# Reshaping a minibinder against ribosomal protein bS16

A tryptophan stands out in this binding site, its broad ring projecting from a helix near a leucine and a valine on neighbouring strands. The target is the bacterial small ribosomal subunit protein bS16, and its partner is a helical minibinder of 69 residues. The structures here are computed, and the effects on binding, however plausible, are predictions rather than measurements.

Target sequence: MSLVIRSSRMGKKGERKFRVVVKEKRSRRDGDSVEALGWYEKGKNGKKEIKLERYKYWLSVGAQPSSAVEKLINER

Starting binder sequence: HEEDLERAARAESPQERALYLHLRTLRLELRRYRQGGASPEAIAEIRHEIRVTARVIRRFRERARREQQ

A model of the two together, with the target as the first chain:
Amino acid sequence: MSLVIRSSRMGKKGERKFRVVVKEKRSRRDGDSVEALGWYEKGKNGKKEIKLERYKYWLSVGAQPSSAVEKLINER
Amino acid sequence: HEEDLERAARAESPQERALYLHLRTLRLELRRYRQGGASPEAIAEIRHEIRVTARVIRRFRERARREQQ
Repeated sequence: MSLVIRSSRMGKKGERKFRVVVKEKRSRRDGDSVEALGWYEKGKNGKKEIKLERYKYWLSVGAQPSSAVEKLINER
Repeated sequence: HEEDLERAARAESPQERALYLHLRTLRLELRRYRQGGASPEAIAEIRHEIRVTARVIRRFRERARREQQ
């Protein structure tokens, strides 16, 4: 059993907006998250709003961020 | 909500501990939302997060039991 921090697509296919969530690694349902940490938009000038305190907290207890989330956090 | 704090102190893993502490926080927020007259939608969202967090905790405990057998 382990927790992961990953992104999932928001809205319609082709839209470039994503939600960042903490969830159990083996959960297959996108709506079943322990905590929503925020959202981001892909692309040049994409906006983001992330609860950085909460992200660091879950990271400190061993939640594994996806590479997409790691790149997102490091851009600022 | 002190029961969640006691369970967090006894948890066998950092992630299980974090889940109990998060559950405690969610329950306190739910109480404040109800006292403050929060919208039904806001209350429903936090209740959903409570249900999911509790379910994940149960999965962690079930796995620990199987690994001890």

On the binder's second helix, Pro14, Gln15, Ala18, Leu19 and His22 cover a patch that includes target Leu3, Val34, Trp58 and Val61. On its third helix, His48, Val52, Arg55 and Val56 meet target Glu24 and the stretch from Gly31 to Val34. This design is the first running best.

## Design 1: Ala18Gly/Glu49Phe

With Ala18Gly/Glu49Phe, predicted affinity increases, and both mutations enter the running best. Binder Ala18 rests against target Tyr57, Trp58 and Val61, whereas Gly18 forms a backbone hydrogen bond to Tyr57. Binder Glu49 only grazes the target, but Phe49 lies along target Ser33, Val34 and Glu35. Binder His22 also gains a hydrogen bond to target Arg54. A closer helix approach and a ring replacing an acid beside an acidic strand could both help, though neither is tested alone.

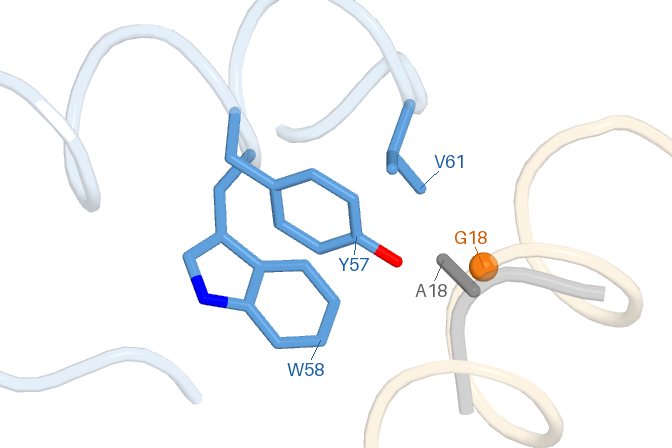
Ala18Gly, with the old side chain in gray, the new residue in orange, and target Tyr57, Trp58 and Val61 in blue. Only one of the repeated predictions is pictured each time, with dashes for its possible hydrogen bonds; a bond that most other predictions lack is treated as absent in the text.

## Design 2: His22Arg/Val52Met

Predicted affinity falls sharply with His22Arg/Val52Met. Arg22 keeps histidine's hydrogen bond to the target Val34 backbone and adds a salt bridge to target Glu35, but trades the bond to target Arg54 for a close approach of like charges. Met52 shifts contact from target Ser33 and Val34 toward Gly31, and binder Gly18 loses its hydrogen bond. Repulsion and a disturbed fit may outweigh the new salt bridge.

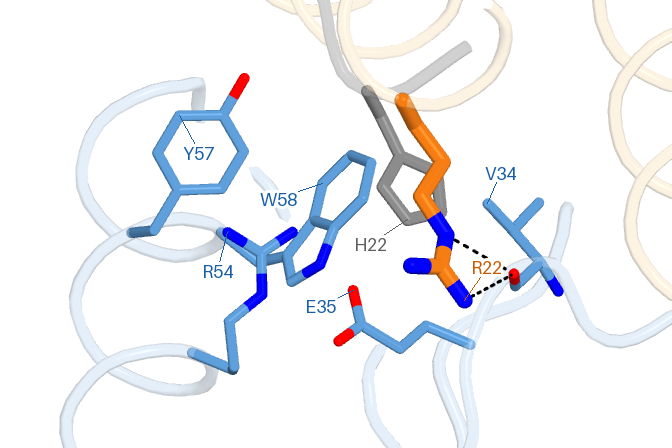
His22Arg among target Val34, Glu35, Arg54 and Trp58.

## Design 3: Pro14Leu/Gln15Ile

Pro14Leu/Gln15Ile leaves predicted affinity about level, so the running best stands. Leu14, like proline, only brushes target Val61. Ile15 retains contact with target Leu3 and Val61 but cannot make glutamine's hydrogen bonds to the target backbone at Leu3 and Gly62. Those bonds appear replaceable, perhaps because nonpolar contact compensates.

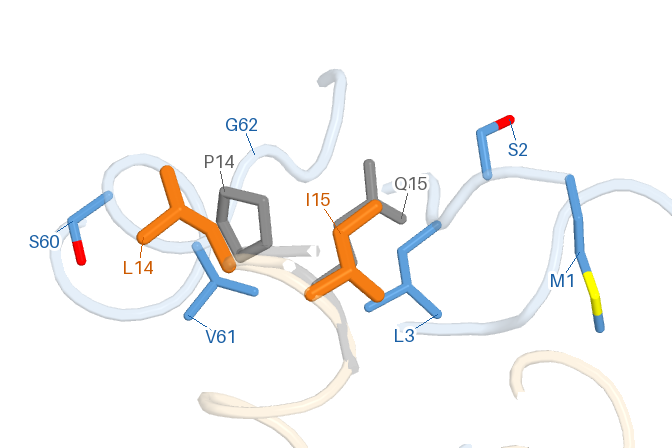
Pro14Leu and Gln15Ile near target Leu3, Ser60, Val61 and Gly62.

## Design 4: Leu26Tyr/Phe60Tyr

Leu26Tyr/Phe60Tyr greatly underperforms the running best in silico. Binder Leu26 scarcely reaches target Val34, while Tyr26 leans on target Glu35. Tyr60 meets target Met1 just as phenylalanine does. These contacts do not explain the loss, although burying a hydroxyl without a partner is generally costly.

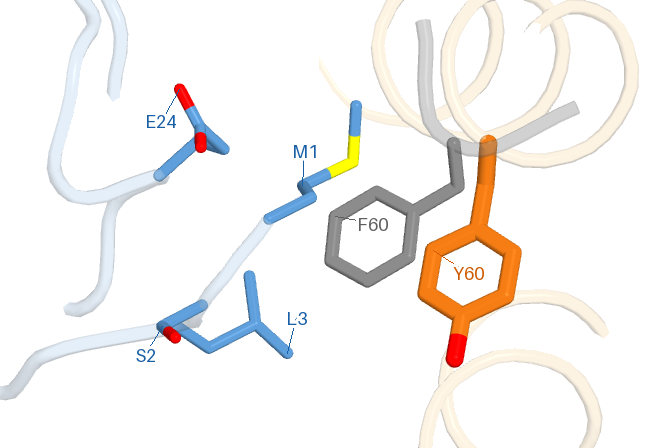
Phe60Tyr beside target Met1, Ser2, Leu3 and Glu24.

## Design 5: Gln15Ser/Val52Ala/Val56Thr

Predicted affinity hardly moves with Gln15Ser/Val52Ala/Val56Thr, and the set is not kept. Ser15 stays against target Leu3, replacing glutamine's hydrogen bonds with side-chain and backbone bonds to the target Val61 backbone. Ala52 retains only target Asp32, and Thr56 keeps target Val34 while leaving Glu24. The lost contacts may be minor, or offset by the new bonds.

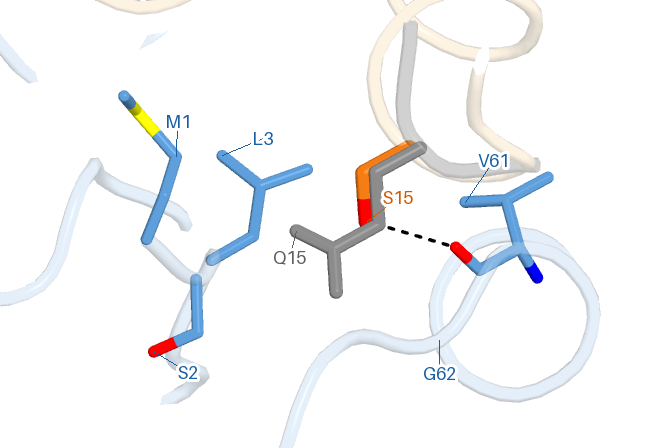
Gln15Ser with target Leu3, Val61 and Gly62.

## Design 6: Pro14Trp/Gln15Ile/Thr53Met

After Pro14Trp/Gln15Ile/Thr53Met, predicted affinity decreases steeply. The binder cannot be placed reliably, so its new contacts are unknown. Because Ile15 is tolerated in design 3, suspicion falls on the larger side chains replacing binder Pro14, near target Val61, and binder Thr53, against target Val34.

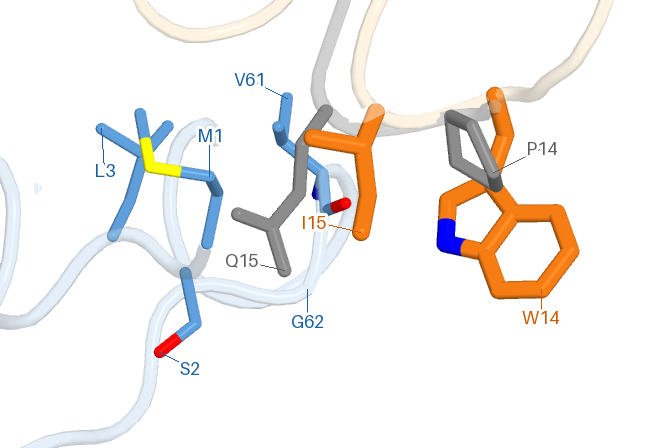
Pro14Trp and Gln15Ile, overlaid on the earlier design's pose, near target Leu3, Val61 and Gly62.

## Design 7: Gln15Met/Val56Thr

Gln15Met/Val56Thr roughly matches the running best in silico and does not replace it. Met15 lies against target Leu3, Val61 and Gly62 without glutamine's hydrogen bonds. Thr56 gives up valine's contact with target Glu24 and only skims Leu3 and Val34. Again, a nonpolar side chain seems acceptable at binder position 15.

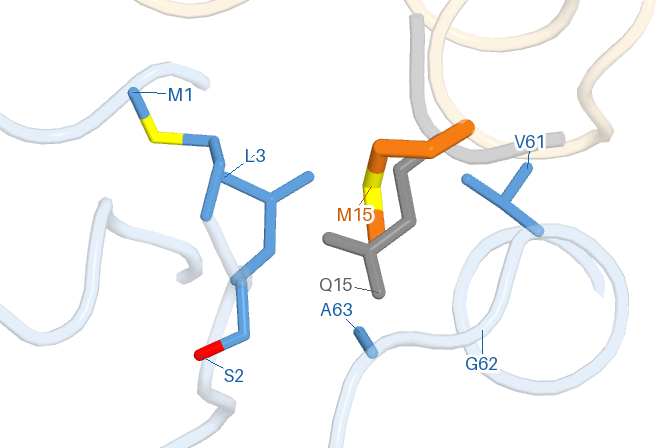
Gln15Met beside target Leu3, Val61 and Gly62.

## Design 8: Gln15Glu/Ala64Arg

With Gln15Glu/Ala64Arg, predicted affinity is essentially unchanged, and neither mutation is retained. Glu15 still touches target Leu3 and Val61, but the hydrogen bonds disappear, consistent with a carboxylate lacking the amide's donor group. Binder position 64 has no lasting target contact as alanine or arginine.

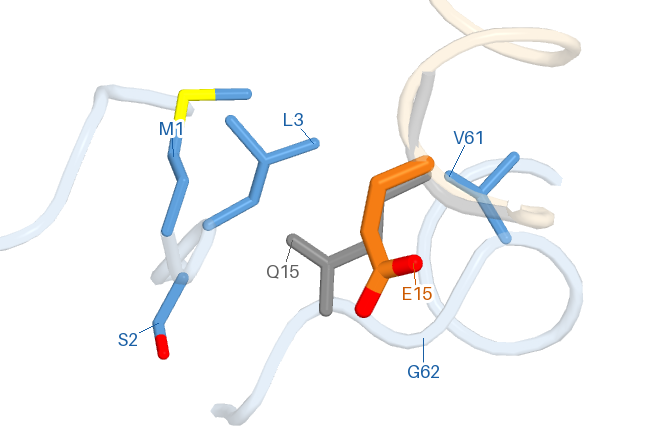
Gln15Glu near target Ser2, Leu3, Val61 and Gly62.

## Design 9: Gln15Tyr/Leu19Arg

Predicted affinity falls a long way with Gln15Tyr/Leu19Arg, and no dependable model of the complex emerges. In the running best, binder Leu19 nestles against target Leu3 and Trp58. Putting a charge in that nonpolar setting is a plausible cause, although the tyrosine ring may also fit poorly where Gln15 sits.

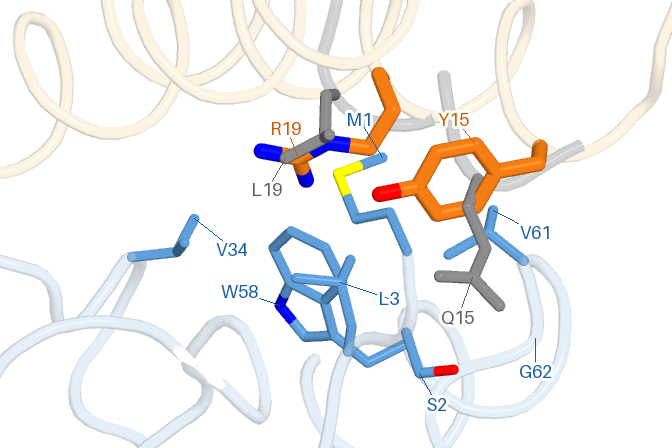
Gln15Tyr and Leu19Arg with target Leu3, Val34, Trp58 and Val61.

## Design 10: Glu6Val/Gln15Ser/Arg63Ala

Glu6Val/Gln15Ser/Arg63Ala outperforms the running best in silico, and all three mutations carry forward. Ser15 again exchanges glutamine's hydrogen bonds for bonds to the target Val61 backbone. Ala63 preserves arginine's contact with target Met1 while removing a positive charge near target Arg26. Binder position 6 makes no steady contact before or after. Since Ser15 also appears in the neutral design 5, relief of repulsion is an attractive explanation, but it is not isolated.

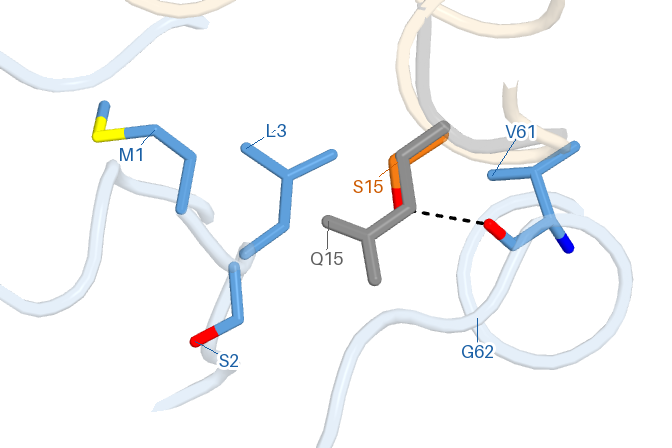
Gln15Ser alongside target Ser2, Leu3, Val61 and Gly62.

## Design 11: Ser15His/His22Met

Ser15His/His22Met brings a large decrease in predicted affinity and leaves the binder's placement uncertain. It removes the serine hydroxyl that bonds to target Val61 and the histidine ring that bonds to target Val34 and Arg54. Methionine could cover nonpolar surface but is a poor hydrogen-bond partner. Either mutation, or both, may be responsible.

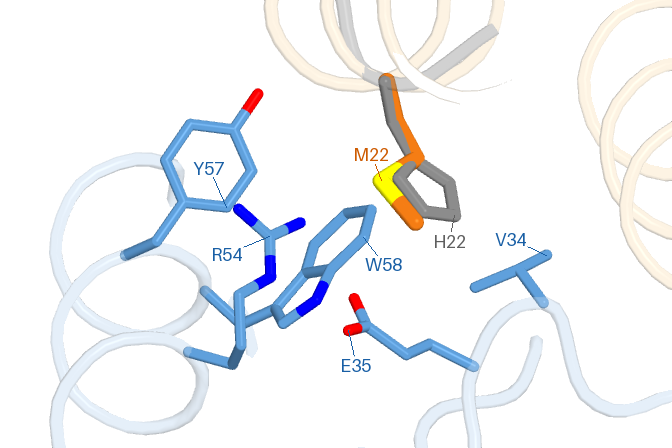
His22Met, superimposed on the earlier design's pose, among target Val34, Glu35, Arg54 and Trp58.

## Design 12: Gly18Phe/Arg59His

Gly18Phe/Arg59His underperforms by a wide margin in silico, with no trustworthy bound arrangement. Binder Gly18 sits close enough to bond to target Tyr57 through its backbone, so a phenyl ring may have no room. Histidine, shorter and mostly neutral, is also unlikely to reproduce binder Arg59's salt bridge with target Glu24.

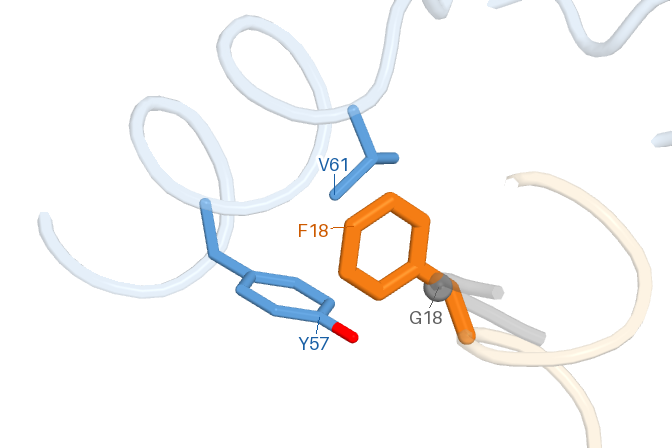
Gly18Phe next to target Tyr57 and Val61.

## Design 13: Gly18Phe/His22Met

For Gly18Phe/His22Met, predicted affinity falls steeply, and the new contacts cannot be assigned. Crowding at target Tyr57 and loss of histidine's bonds to target Val34 and Arg54 are both plausible. Each mutation has now fared poorly with different partners, which is suggestive but does not separate their effects.

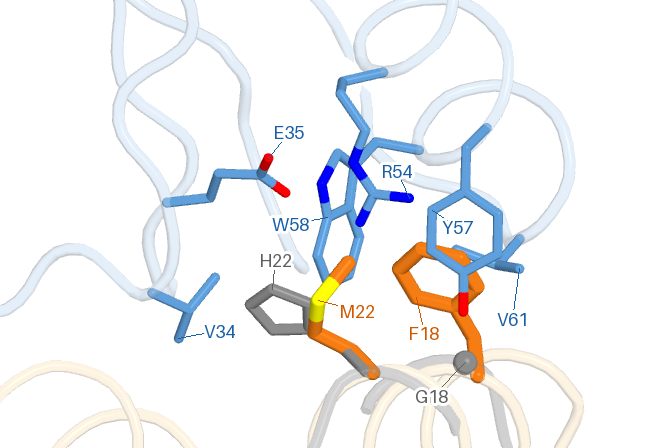
Gly18Phe and His22Met, placed on the earlier design's pose, with target Val34, Arg54, Tyr57 and Trp58.

## Design 14: Glu12Ala/Ile46Val

Predicted affinity rises with Glu12Ala/Ile46Val, which becomes the running best. Binder position 12 lies in a loop and position 46 in the third helix, and neither holds a target contact before or after. The contacts offer no explanation, though an effect on the binder's own shape or charge is possible.

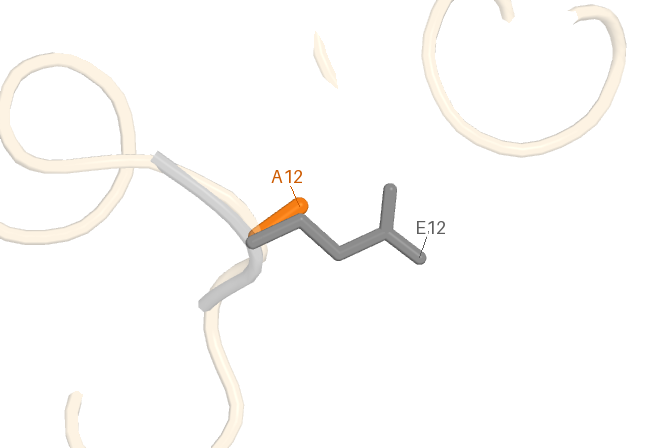
Glu12Ala, with no target residue near enough to show.

## Design 15: Thr25Gly/Val56Thr

Thr25Gly/Val56Thr makes little difference to predicted affinity and is set aside. Binder position 25 has no steady target partner in either form. Thr56, similar in shape to valine, stays on target Val34 but leaves Glu24, which binder Phe60 now reaches.

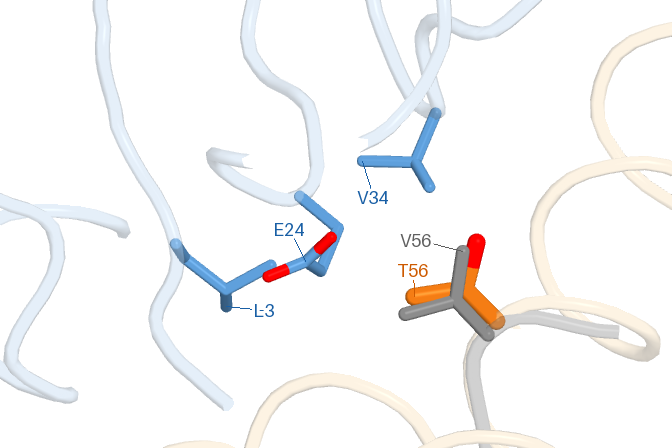
Val56Thr facing target Leu3, Glu24 and Val34.

## Design 16: Val52Ala/Val56Thr

Predicted affinity holds roughly steady with Val52Ala/Val56Thr, leaving the running best in place. Ala52 keeps target Asp32 but loses Ser33 and Val34, and binder Phe60 again takes over target Glu24 from position 56. Together with design 5, this suggests that neither valine is essential.

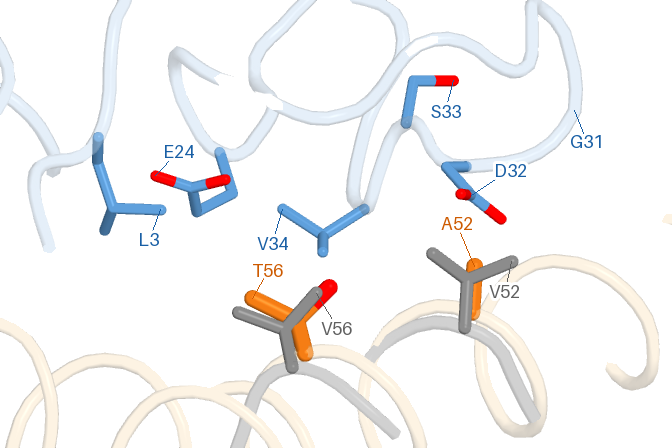
Val52Ala and Val56Thr along target Glu24, Asp32, Ser33 and Val34.

## Design 17: Arg59Ser/Phe60Leu

With Arg59Ser/Phe60Leu, predicted affinity decreases greatly. In the running best, binder Arg59 rests on target Met1, and binder Phe60 spans target Met1, Ser2 and Leu3. Ser59 loses its hold on the target, Leu60 reaches only Met1, and binder Ala63 loses that residue too. Covering the target's N-terminus appears to matter, and the smaller pair does it less well.

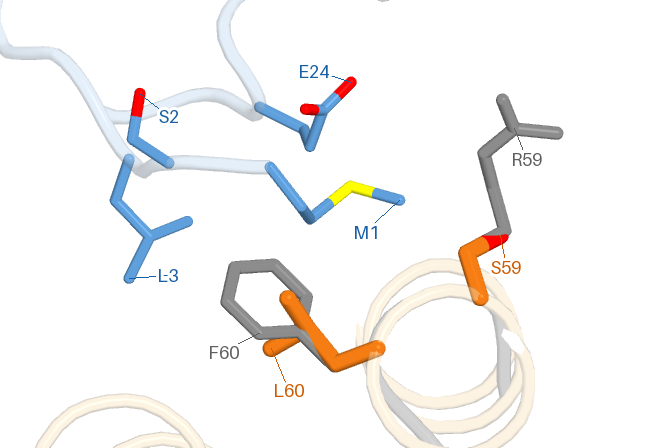
Arg59Ser and Phe60Leu by target Met1, Ser2, Leu3 and Glu24.

## Design 18: Leu19Phe/Val52Asn

Leu19Phe/Val52Asn heavily underperforms in silico. Phe19 keeps leucine's partners, target Leu3 and Trp58, and adds a backbone hydrogen bond to target Tyr57. Asn52 leaves target Val34 and bonds to the backbone of target Gly31, Asp32 and Ser33. The binder shifts and gains salt bridges, but its Pro14 and Ser15 lose their grip on target Val61. New polar contacts apparently do not repay the disturbed fit.

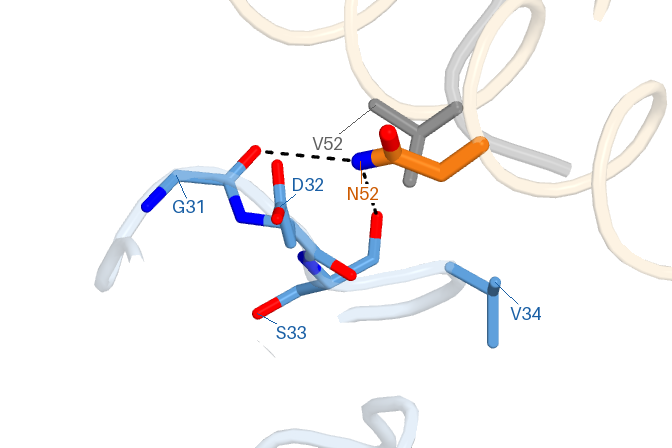
Val52Asn against target Gly31, Asp32, Ser33 and Val34.

## Design 19: Phe49Lys/Arg59Leu

Phe49Lys/Arg59Leu causes a sharp fall in predicted affinity, and the complex cannot be modelled with confidence. Lysine might seem suited to nearby target Glu35, but it lacks the flat face that binder Phe49 lays along target Ser33 to Glu35. Replacing binder Arg59 beside target Met1 may contribute as well.

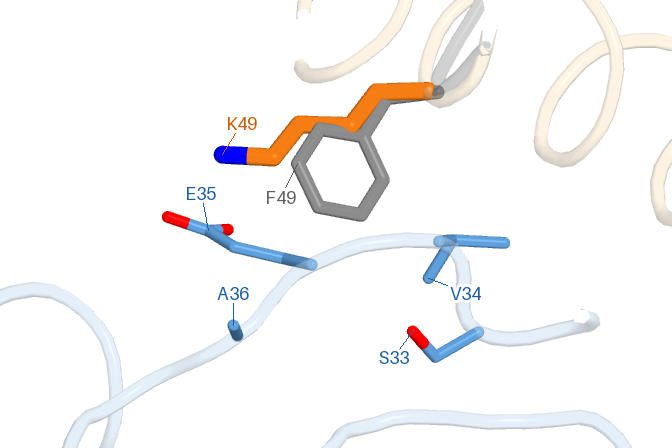
Phe49Lys, overlaid on the earlier design's pose, with target Ser33, Val34, Glu35 and Ala36.

## The final design

Design 14 is the overall best, with predicted affinity far above that of the starting binder. It carries Glu6Val/Glu12Ala/Gln15Ser/Ala18Gly/Ile46Val/Glu49Phe/Arg63Ala.

Final binder sequence: HEEDLVRAARAASPSERGLYLHLRTLRLELRRYRQGGASPEAIAEVRHFIRVTARVIRRFREAARREQQ

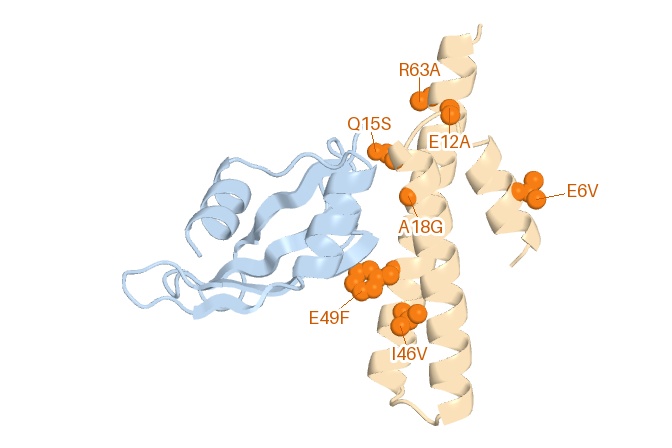
The whole final complex, with the target in pale blue, the binder in pale orange, and side chains that differ from the start as orange spheres.

## What bS16 wants from a binder

Every design changes several residues, so preferences at single positions are inferences. On the binder's second helix, the predictions favor a close fit: glycine at 18 against target Tyr57, leucine at 19 against target Leu3 and Trp58, and histidine at 22 linking target Val34 and Arg54. Serine at binder position 15 bonds to the target Val61 backbone, although glutamine, isoleucine, methionine and glutamate appear tolerated.

On the third helix, they favor phenylalanine at 49 along target Ser33 to Glu35, and Arg59 and Phe60 over the target's N-terminus, with a small neutral residue at 63. Binder His48 and Arg55 add polar contacts to target Gly31 and Asp32, but their importance is untested. Binder position 52 accepts alanine, and 56 accepts threonine.

The predictions disfavor designs with added bulk at binder positions 18, 19 or 52, aromatic rings at 15, arginine or lysine where tried at 19, 22 or 49, or replacements for His22, Arg59 or Phe60. They favor preserving the fit of both helices over adding hydrogen bonds or salt bridges at its expense.